Designing a minibinder for the Daphnia aladin-like protein

How can a small protein hold on to a surface that mixes exposed strand backbone, oily side chains and charged loops? This site on the aladin-like protein of Daphnia presents all three, so a binder must cover nonpolar patches while giving any polar group it buries a partner in place of water.

Target sequence: MDGHIQAAAWSPCGTKAIFADSVHLILDCVGKSSSTKASTVVADFTETQSLTEETERFGGLVQDLVWDSRGERLVVIFRTTDYVALFRTLYSPTLSLFPCGVMKGELDEVATTIQFKPDFENGSLLTVGWSSGRIQHVPFYFLPQQLET

Starting binder, 65 residues: MLSEEEKKELKRIFEFLKKILKKQGLEDVWLDDDYELVVKEAKKIRKYNDTYIIYFDNFTIIILP

A model of the two together, with the target as the first chain:
């Protein structure tokens, strides 16, 4: 990491970029070229967090992030904590991130790389590179809001 | 360990996923008659409000609203 930015991800429509600056995620909207500061902090990971289990901590220094091809989920990995964090995204009128899960690797693995496969049908496909050298493909299956039996 | 309500919800979810995969000609990805086997084969199932993460020996899947 040199300077402020260590990772960035584009929204699938190309109108928004999120970049990581230490423990912050910062939204920048394409087409604003003014010298005024138009970027917005949308997440602060200074304090680690958990969702349901205290031992499932995420946060700290951001290593990488990717936005899924549907524009609905953001995945973040950290240098400080071991879990792959999943966020639901909502833009109205700025970007809000809602943590919706954390994924763990095998024993003593930490995530080092992430990407989403383009063109995955019926969901999104996350690929995780683990510190062990293991490559893992994780399908995301999205359910309709109103499931009928 | 899942509650009885959570087991029922997961069963509906798998039936829905089977329909999607079958509709797209991808039945080979899932064993059509083996929902019970899939649930038995899971090493760990984590639920985070409305999201499930299901760990198997060789793969993991994430189910989201």
């Amino acid at each position: 990491m040199d300077g402020h930015i260590q990772a960035a991800a584009w929204s699938p429509c190309g109108t928004k970029a999120i970049f990581a600056d230490s423990v912050h995620l910062i939204l920048d909207c394409v087409g604003k070229s003014s010298s005024t500061k138009a970027s917005t902090v949308v997440a602060d990971f200074t304090e680690t967090q958990s969702l349901t289990e205290e031992t499932e901590r995420f946060g700290g220094l951001v290593q990488d992030l990717v936005w899924d091809s549907r524009g609905e989920r953001l995945v973040v990995i950290f240098r400080t904590t071991d879990y792959v964090a999943l966020f639901r995204t909502l833009y109205s009128p700025t970007l809000s991130l809602f943590p919706c899960g954390v994924m763990k690797g095998e024993l003593d693995e930490v995530a080092t790389t992430i990407q989403f496969k383009p063109d995955f049908e019926n969901g999104s496909l996350l690929t995780v590179g683990w510190s062990s050298g293991r490559i893992q493909h994780v399908p995301f299956y999205f359910l309709p809001q109103q499931l009928e039996t | 360990m899942l509650s009885e309500e959570e087991k029922k919800e997961l069963k509906r979810i798998f039936e829905f996923l089977k329909k999607i995969l079958k509709k797209q000609g991808l039945e080979d990805v899932w064993l059509d008659d083996d929902y019970e086997l899939v649930v038995k084969e899971a090493k760990k199932i984590r639920k985070y409000n409305d999201t499930y993460i299901i760990y198997f020996d060789n793969f993991t899947i994430i189910i989201l609203p």

All structures and outcomes here are computed rather than measured, with each effect judged by comparing predicted interfaces. Each candidate makes its swaps on the baseline, the best design so far, which at first is the starting binder.

1. What does I53R + I61F do? Binder Ile53, in strand 2, rests on target Met103, while Ile61, in strand 3, lies against target Pro139 and Tyr141. Prediction: The candidate scores far below the baseline and has no reliable bound position. A charge beside methionine or a bulky ring in place of isoleucine could each spoil the packing, but their effects cannot be separated.

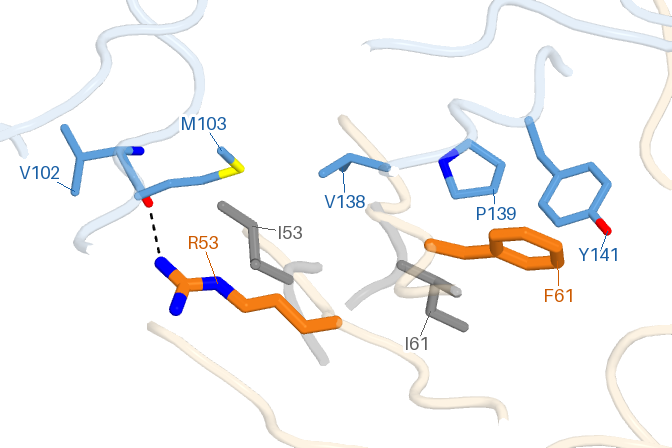
I61F and I53R near target Met103, Pro139 and Tyr141, with old side chains in gray, new ones in orange and target residues in blue. Here and below, any dashes link polar atoms that lie close in one sampled model; the description keeps to bonds found in a majority of the models.

2. How does R46K + Y55R + P65V fare? Binder Arg46 hydrogen-bonds to target Thr52 and forms a salt bridge with Glu56. Binder Tyr55 touches target Met103 and bonds to the Lys104 backbone, and the backbone of binder Pro65 bonds to target Arg73. Prediction: It scores below the baseline. Lys46 keeps both partners and adds target Glu53, but Arg55 only grazes the target, and Val65 trades target Arg73 for Leu143. The lost ring packing and hydrogen bonds probably outweigh the added salt bridge.

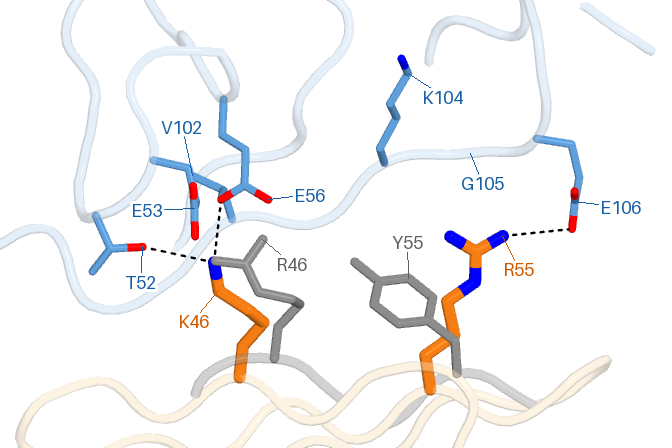
R46K and Y55R with target Thr52, Glu53, Glu56 and Lys104.

3. What follows from T51W + I53T? In binder strand 2, Thr51 hydrogen-bonds to the backbone of target Cys100, and Ile53 covers target Met103. Prediction: The pair is predicted to be severely damaging, and the complex becomes uncertain. Tryptophan lacks threonine's hydroxyl and needs much more room, while Thr53 offers less nonpolar surface, so either may be responsible.

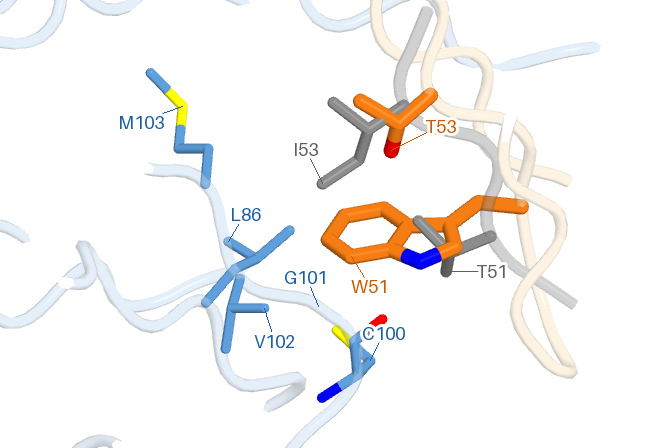
T51W and I53T beside target Cys100, Val102 and Met103.

4. What about R46K + I62Q + L64V? Binder Arg46 engages target Thr52 and Glu56. Binder Ile62 sits against target Leu86, Val138 and Phe140, and binder Leu64 against target Arg73, Phe140 and Phe142; both also pair with the target's strand backbone. Prediction: This scores far below the baseline, without a dependable placement. A polar amide in an oily patch and a shorter side chain at 64 plausibly undermine the packing around the paired strands.

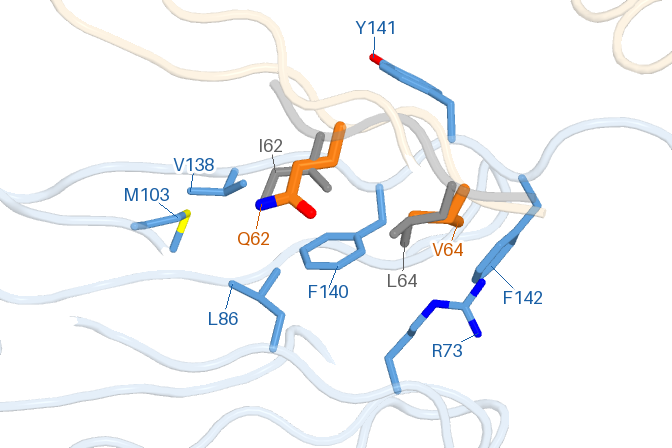
I62Q and L64V among target Leu86, Val138, Phe140 and Phe142.

5. Where does I20V + Y48W land? Binder Ile20, in helix 1, touches target Asn122. Binder Tyr48 lies on target Leu51, Glu56, Gly101 and Val102, hydrogen-bonding to Glu56 and the Val102 backbone. Prediction: It scores below the baseline. Val20 adds target Tyr141, while Trp48 bonds to target Thr52 instead of the tyrosine's partners. Binder Arg46, Ile53 and Tyr55 also lose contacts, which suggests that the larger ring unsettles its neighbours.

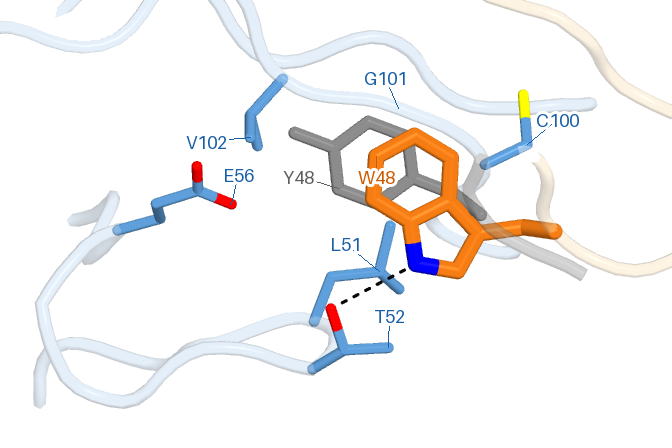
Y48W with target Leu51, Thr52, Glu56 and Val102.

6. What is the effect of I20W + L64H + P65A? Binder Ile20 meets target Asn122, Leu64 covers target Arg73, Phe140 and Phe142, and binder Pro65 bonds through its backbone to target Arg73. Prediction: The combination is predicted to be very damaging, with no trustworthy docking. Histidine may be too polar for the phenylalanine patch, though the other swaps could contribute.

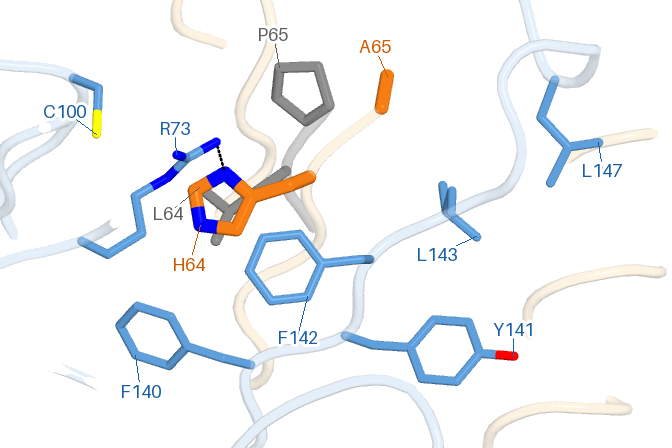
L64H and P65A near target Arg73, Phe140 and Phe142.

7. How does F16A + Y48T compare? Binder Phe16 leans on target Leu143, Pro144 and Leu147, while binder Tyr48 bridges target Glu56 and Val102. Prediction: The candidate scores far below the baseline, and its position is unresolved. Removing both rings probably leaves gaps in separate parts of the interface, and threonine is likely too short to make the tyrosine's hydrogen bonds.

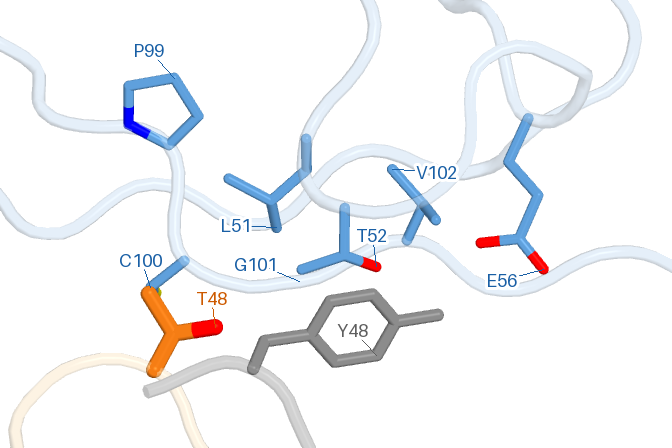
Y48T beside target Leu51, Glu56, Gly101 and Val102.

8. What happens with R46M + Y55F + I63M? Binder Arg46 bonds to target Thr52 and Glu56, binder Tyr55 reaches target Met103 and Lys104, and binder Ile63 touches target Leu143. Prediction: These swaps are predicted to be strongly damaging, leaving no clear binding arrangement. Losing both the arginine's charge and the tyrosine's hydroxyl may remove polar links that orient the binder.

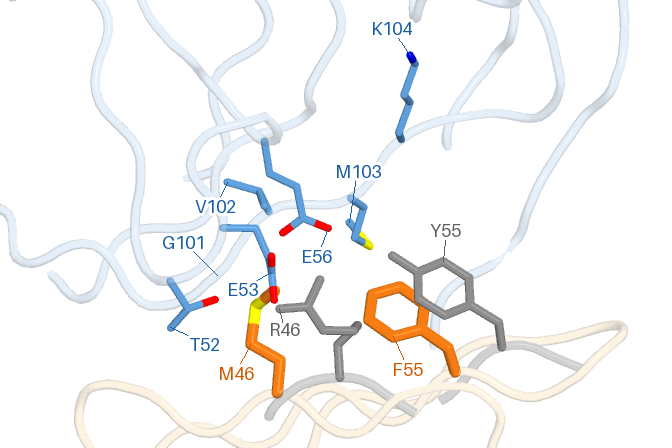
R46M and Y55F with target Thr52, Glu56, Met103 and Lys104.

9. How does R46K + I61Q + L64I score? Binder Arg46 pairs with target Glu56, Ile61 covers target Pro139 and Tyr141, and binder Leu64 meets target Arg73, Phe140 and Phe142. Prediction: Below the baseline, with a placement too uncertain to read contacts from. Glutamine may suit the two rings poorly, and isoleucine, which branches nearer the backbone, need not fit where leucine does.

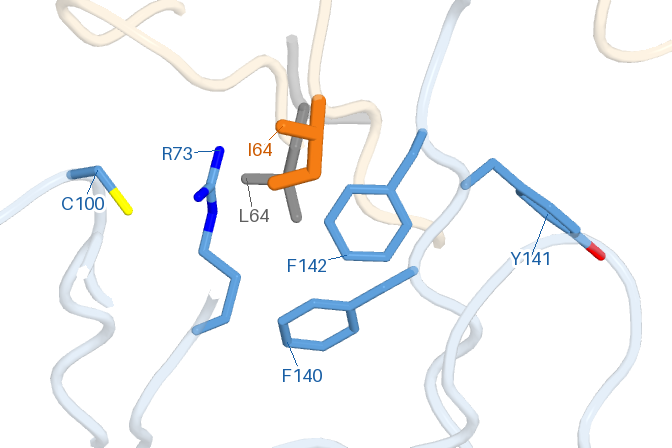
L64I next to target Arg73, Phe140 and Phe142.

10. What does I63L + L64F bring? Binder Ile63 contacts target Leu143, and its neighbour Leu64 lies on target Arg73, Phe140 and Phe142. Prediction: The pair is predicted to be damaging. Leu63 moves to target Tyr141, and Phe64 keeps all of the leucine's partners. Further away, binder Ile53 and Tyr55 release target Met103, and the bond to target Lys104 disappears, so accommodating the new shapes may cost contact along strand 2.

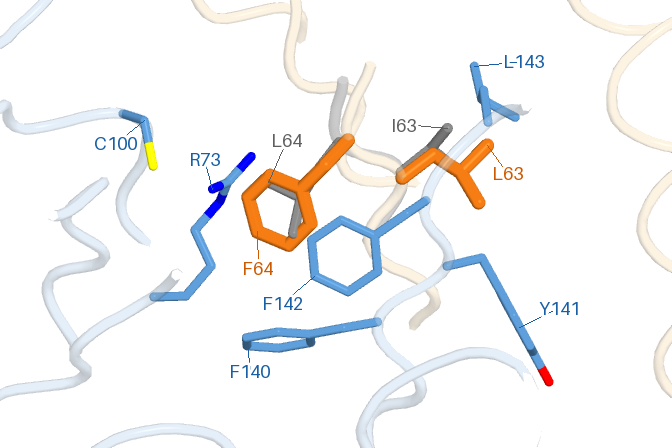
L64F and I63L with target Phe140, Tyr141, Phe142 and Leu143.

11. What results from L17Q + Y55E + P65Y? Binder Leu17 rests on target Tyr141, Tyr55 spans target Met103 and Lys104, and binder Pro65 bonds to target Arg73. Prediction: It scores far below the baseline, and no convincing complex emerges. Polar replacements at 17 and 55 probably sacrifice nonpolar packing, while the part played by Tyr65 is unclear.

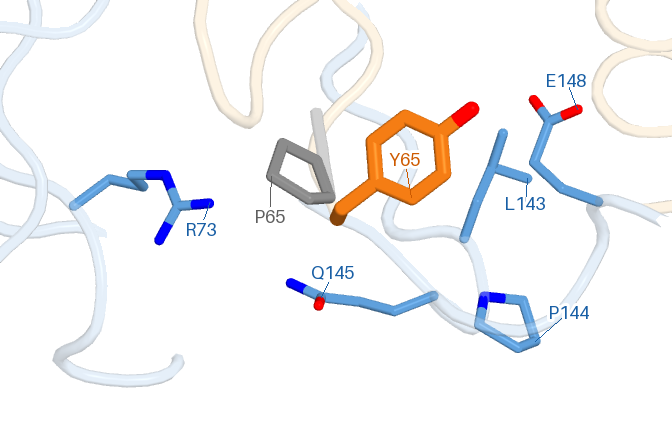
P65Y near target Arg73, Leu143 and Pro144.

12. How does I62A + L64H turn out? Binder Ile62 and Leu64 flank target Phe140, the first also reaching target Leu86 and Val138, the second target Arg73 and Phe142. Prediction: The change is predicted to be highly damaging, and the binder cannot be placed with confidence. Both new residues can still make backbone hydrogen bonds, so the likelier loss is the oily side-chain fit.

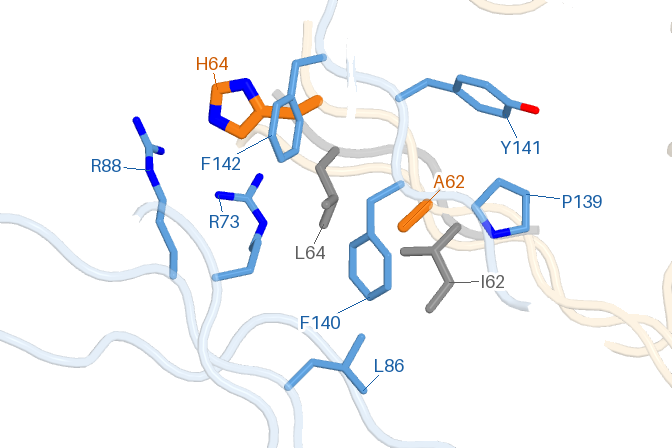
L64H and I62A among target Arg73, Leu86, Phe140 and Phe142.

13. What does E27K + K43S do? Neither binder Glu27, in a loop, nor Lys43, in strand 1, has a steady partner on the target. Prediction: The candidate scores above the baseline and replaces it. The new residues make no lasting contact either. Binder Phe16 gains target Tyr141 and Phe142, and binder Ile20 gains that tyrosine as Leu17 loses it. An indirect adjustment of helix 1 is possible, but the contacts do not establish the cause.

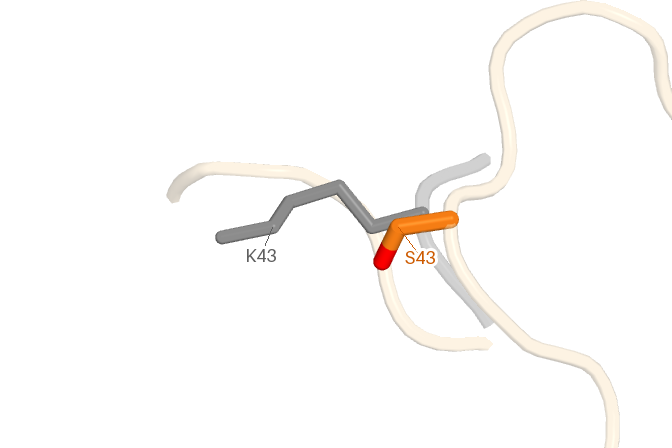
K43S on the binder, with no target residue close enough to draw.

14. Where does V38L + I53V land? Binder Val38, in helix 2, has no consistent target contact, and Ile53 touches target Met103. Prediction: The pair is predicted to be advantageous and is carried forward. Leu38 stays off the interface, and Val53 retains target Met103. Binder Leu17 gains target Tyr141 and Leu143, and binder Ile20 gains target Pro144, while binder Ile13 and Phe16 lose contacts. Repacking within the binder may be involved, though neither swap can take the credit alone.

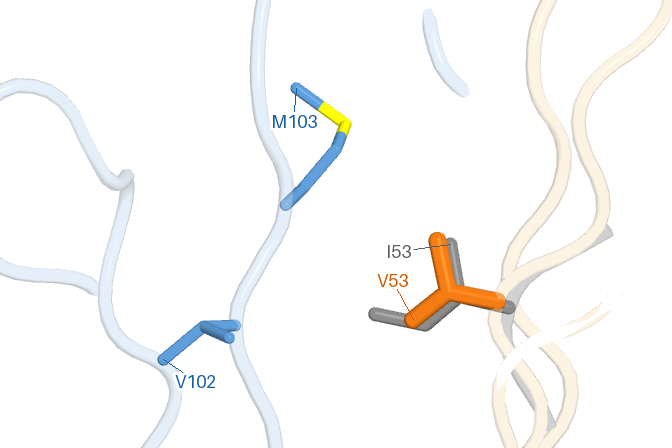
I53V beside target Val102 and Met103.

15. What follows from E9L + F16E + V53I? Binder Glu9 has no regular partner, Phe16 rests on target Leu143 and Leu147, and binder Val53 touches target Met103. Prediction: This scores above the baseline and takes its place. Leu9 brushes target Leu147, Glu16 hydrogen-bonds to target Gln145, and the restored Ile53 covers target Val102 and Met103. Binder Ile13 now reaches target Leu147, so the new packing and polar bond together may make up for the missing ring.

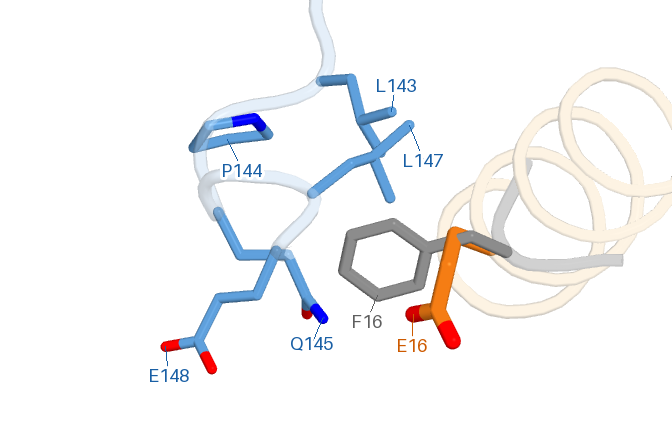
F16E with target Leu143, Gln145 and Leu147.

16. How does D28N + P65V fare? In this baseline, binder Asp28 hydrogen-bonds to target Asn122 and Tyr141 and lies against the latter, while binder Pro65 bonds to target Arg73. Prediction: It scores far below the baseline. The binder shifts, Asn28 has no steady partner, and Val65 meets target Leu143 instead of Arg73. The aspartate's charge may help secure the loop, but P65V also loses the Arg73 bond in candidate 2, so either swap could matter.

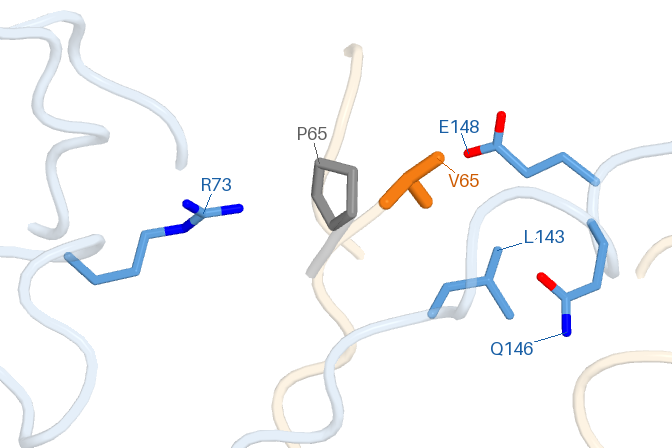
P65V near target Arg73 and Leu143.

17. What is the effect of R12K + L64A? Binder Arg12 only skims target Glu148, while Leu64 covers target Arg73, Phe140 and Phe142. Prediction: The pair is predicted to be severely damaging. Lys12 settles on target Leu147. Ala64 keeps its backbone bonds but packs only against target Phe142, and binder Thr51 and Tyr55 lose their hydrogen bonds. Strand pairing seems to need side-chain support, although L64A is not tested alone.

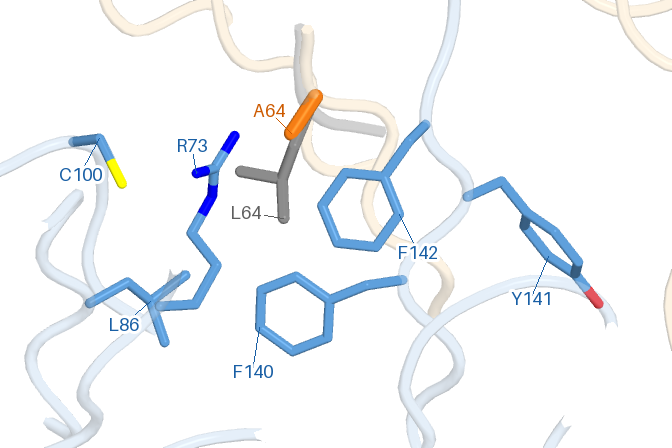
L64A with target Arg73, Phe140 and Phe142.

The best design is candidate 15, which scores far above the start and has a confidently predicted interface. It carries E9L + F16E + E27K + V38L + K43S, position 53 having returned to isoleucine.

Final sequence: MLSEEEKKLLKRIFEELKKILKKQGLKDVWLDDDYELLVKEASKIRKYNDTYIIYFDNFTIIILP

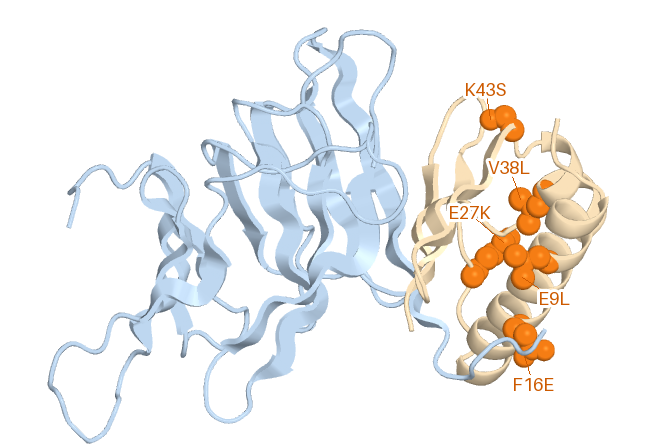
The final complex, with the target in pale blue, the binder in pale orange and side chains that differ from the start as orange spheres.

What does this target want from a binder? The predictions favor a strand whose positions 62 and 64 pair with the backbone of target Pro139, Tyr141 and Leu143. Branched nonpolar side chains support it: binder Ile61 and Ile63 by target Tyr141, and binder Ile62 and Leu64 around target Phe140. Every candidate that replaces Leu64 scores lower, whether the substitute is smaller, larger, differently branched or polar.

Beside this core, the predictions favor a positive charge at binder 46 and a tyrosine at 48, both facing target Glu56, with isoleucine or valine at binder 53 over target Met103. Binder Thr51 and Tyr55 supply hydrogen bonds to target backbone, and Pro65 preserves the link to target Arg73. Binder Leu17 and Asp28 meet target Tyr141, while binder Trp30, never swapped, covers target Phe120, Leu125, His137 and Pro139.

The predictions disfavor putting polar residues into the oily strand positions or replacing the interface tyrosines. They leave more room in the helices and at positions with little target contact, and they accept glutamate at binder 16 near target Gln145. Because every candidate combines swaps, each preference for a single position remains an inference.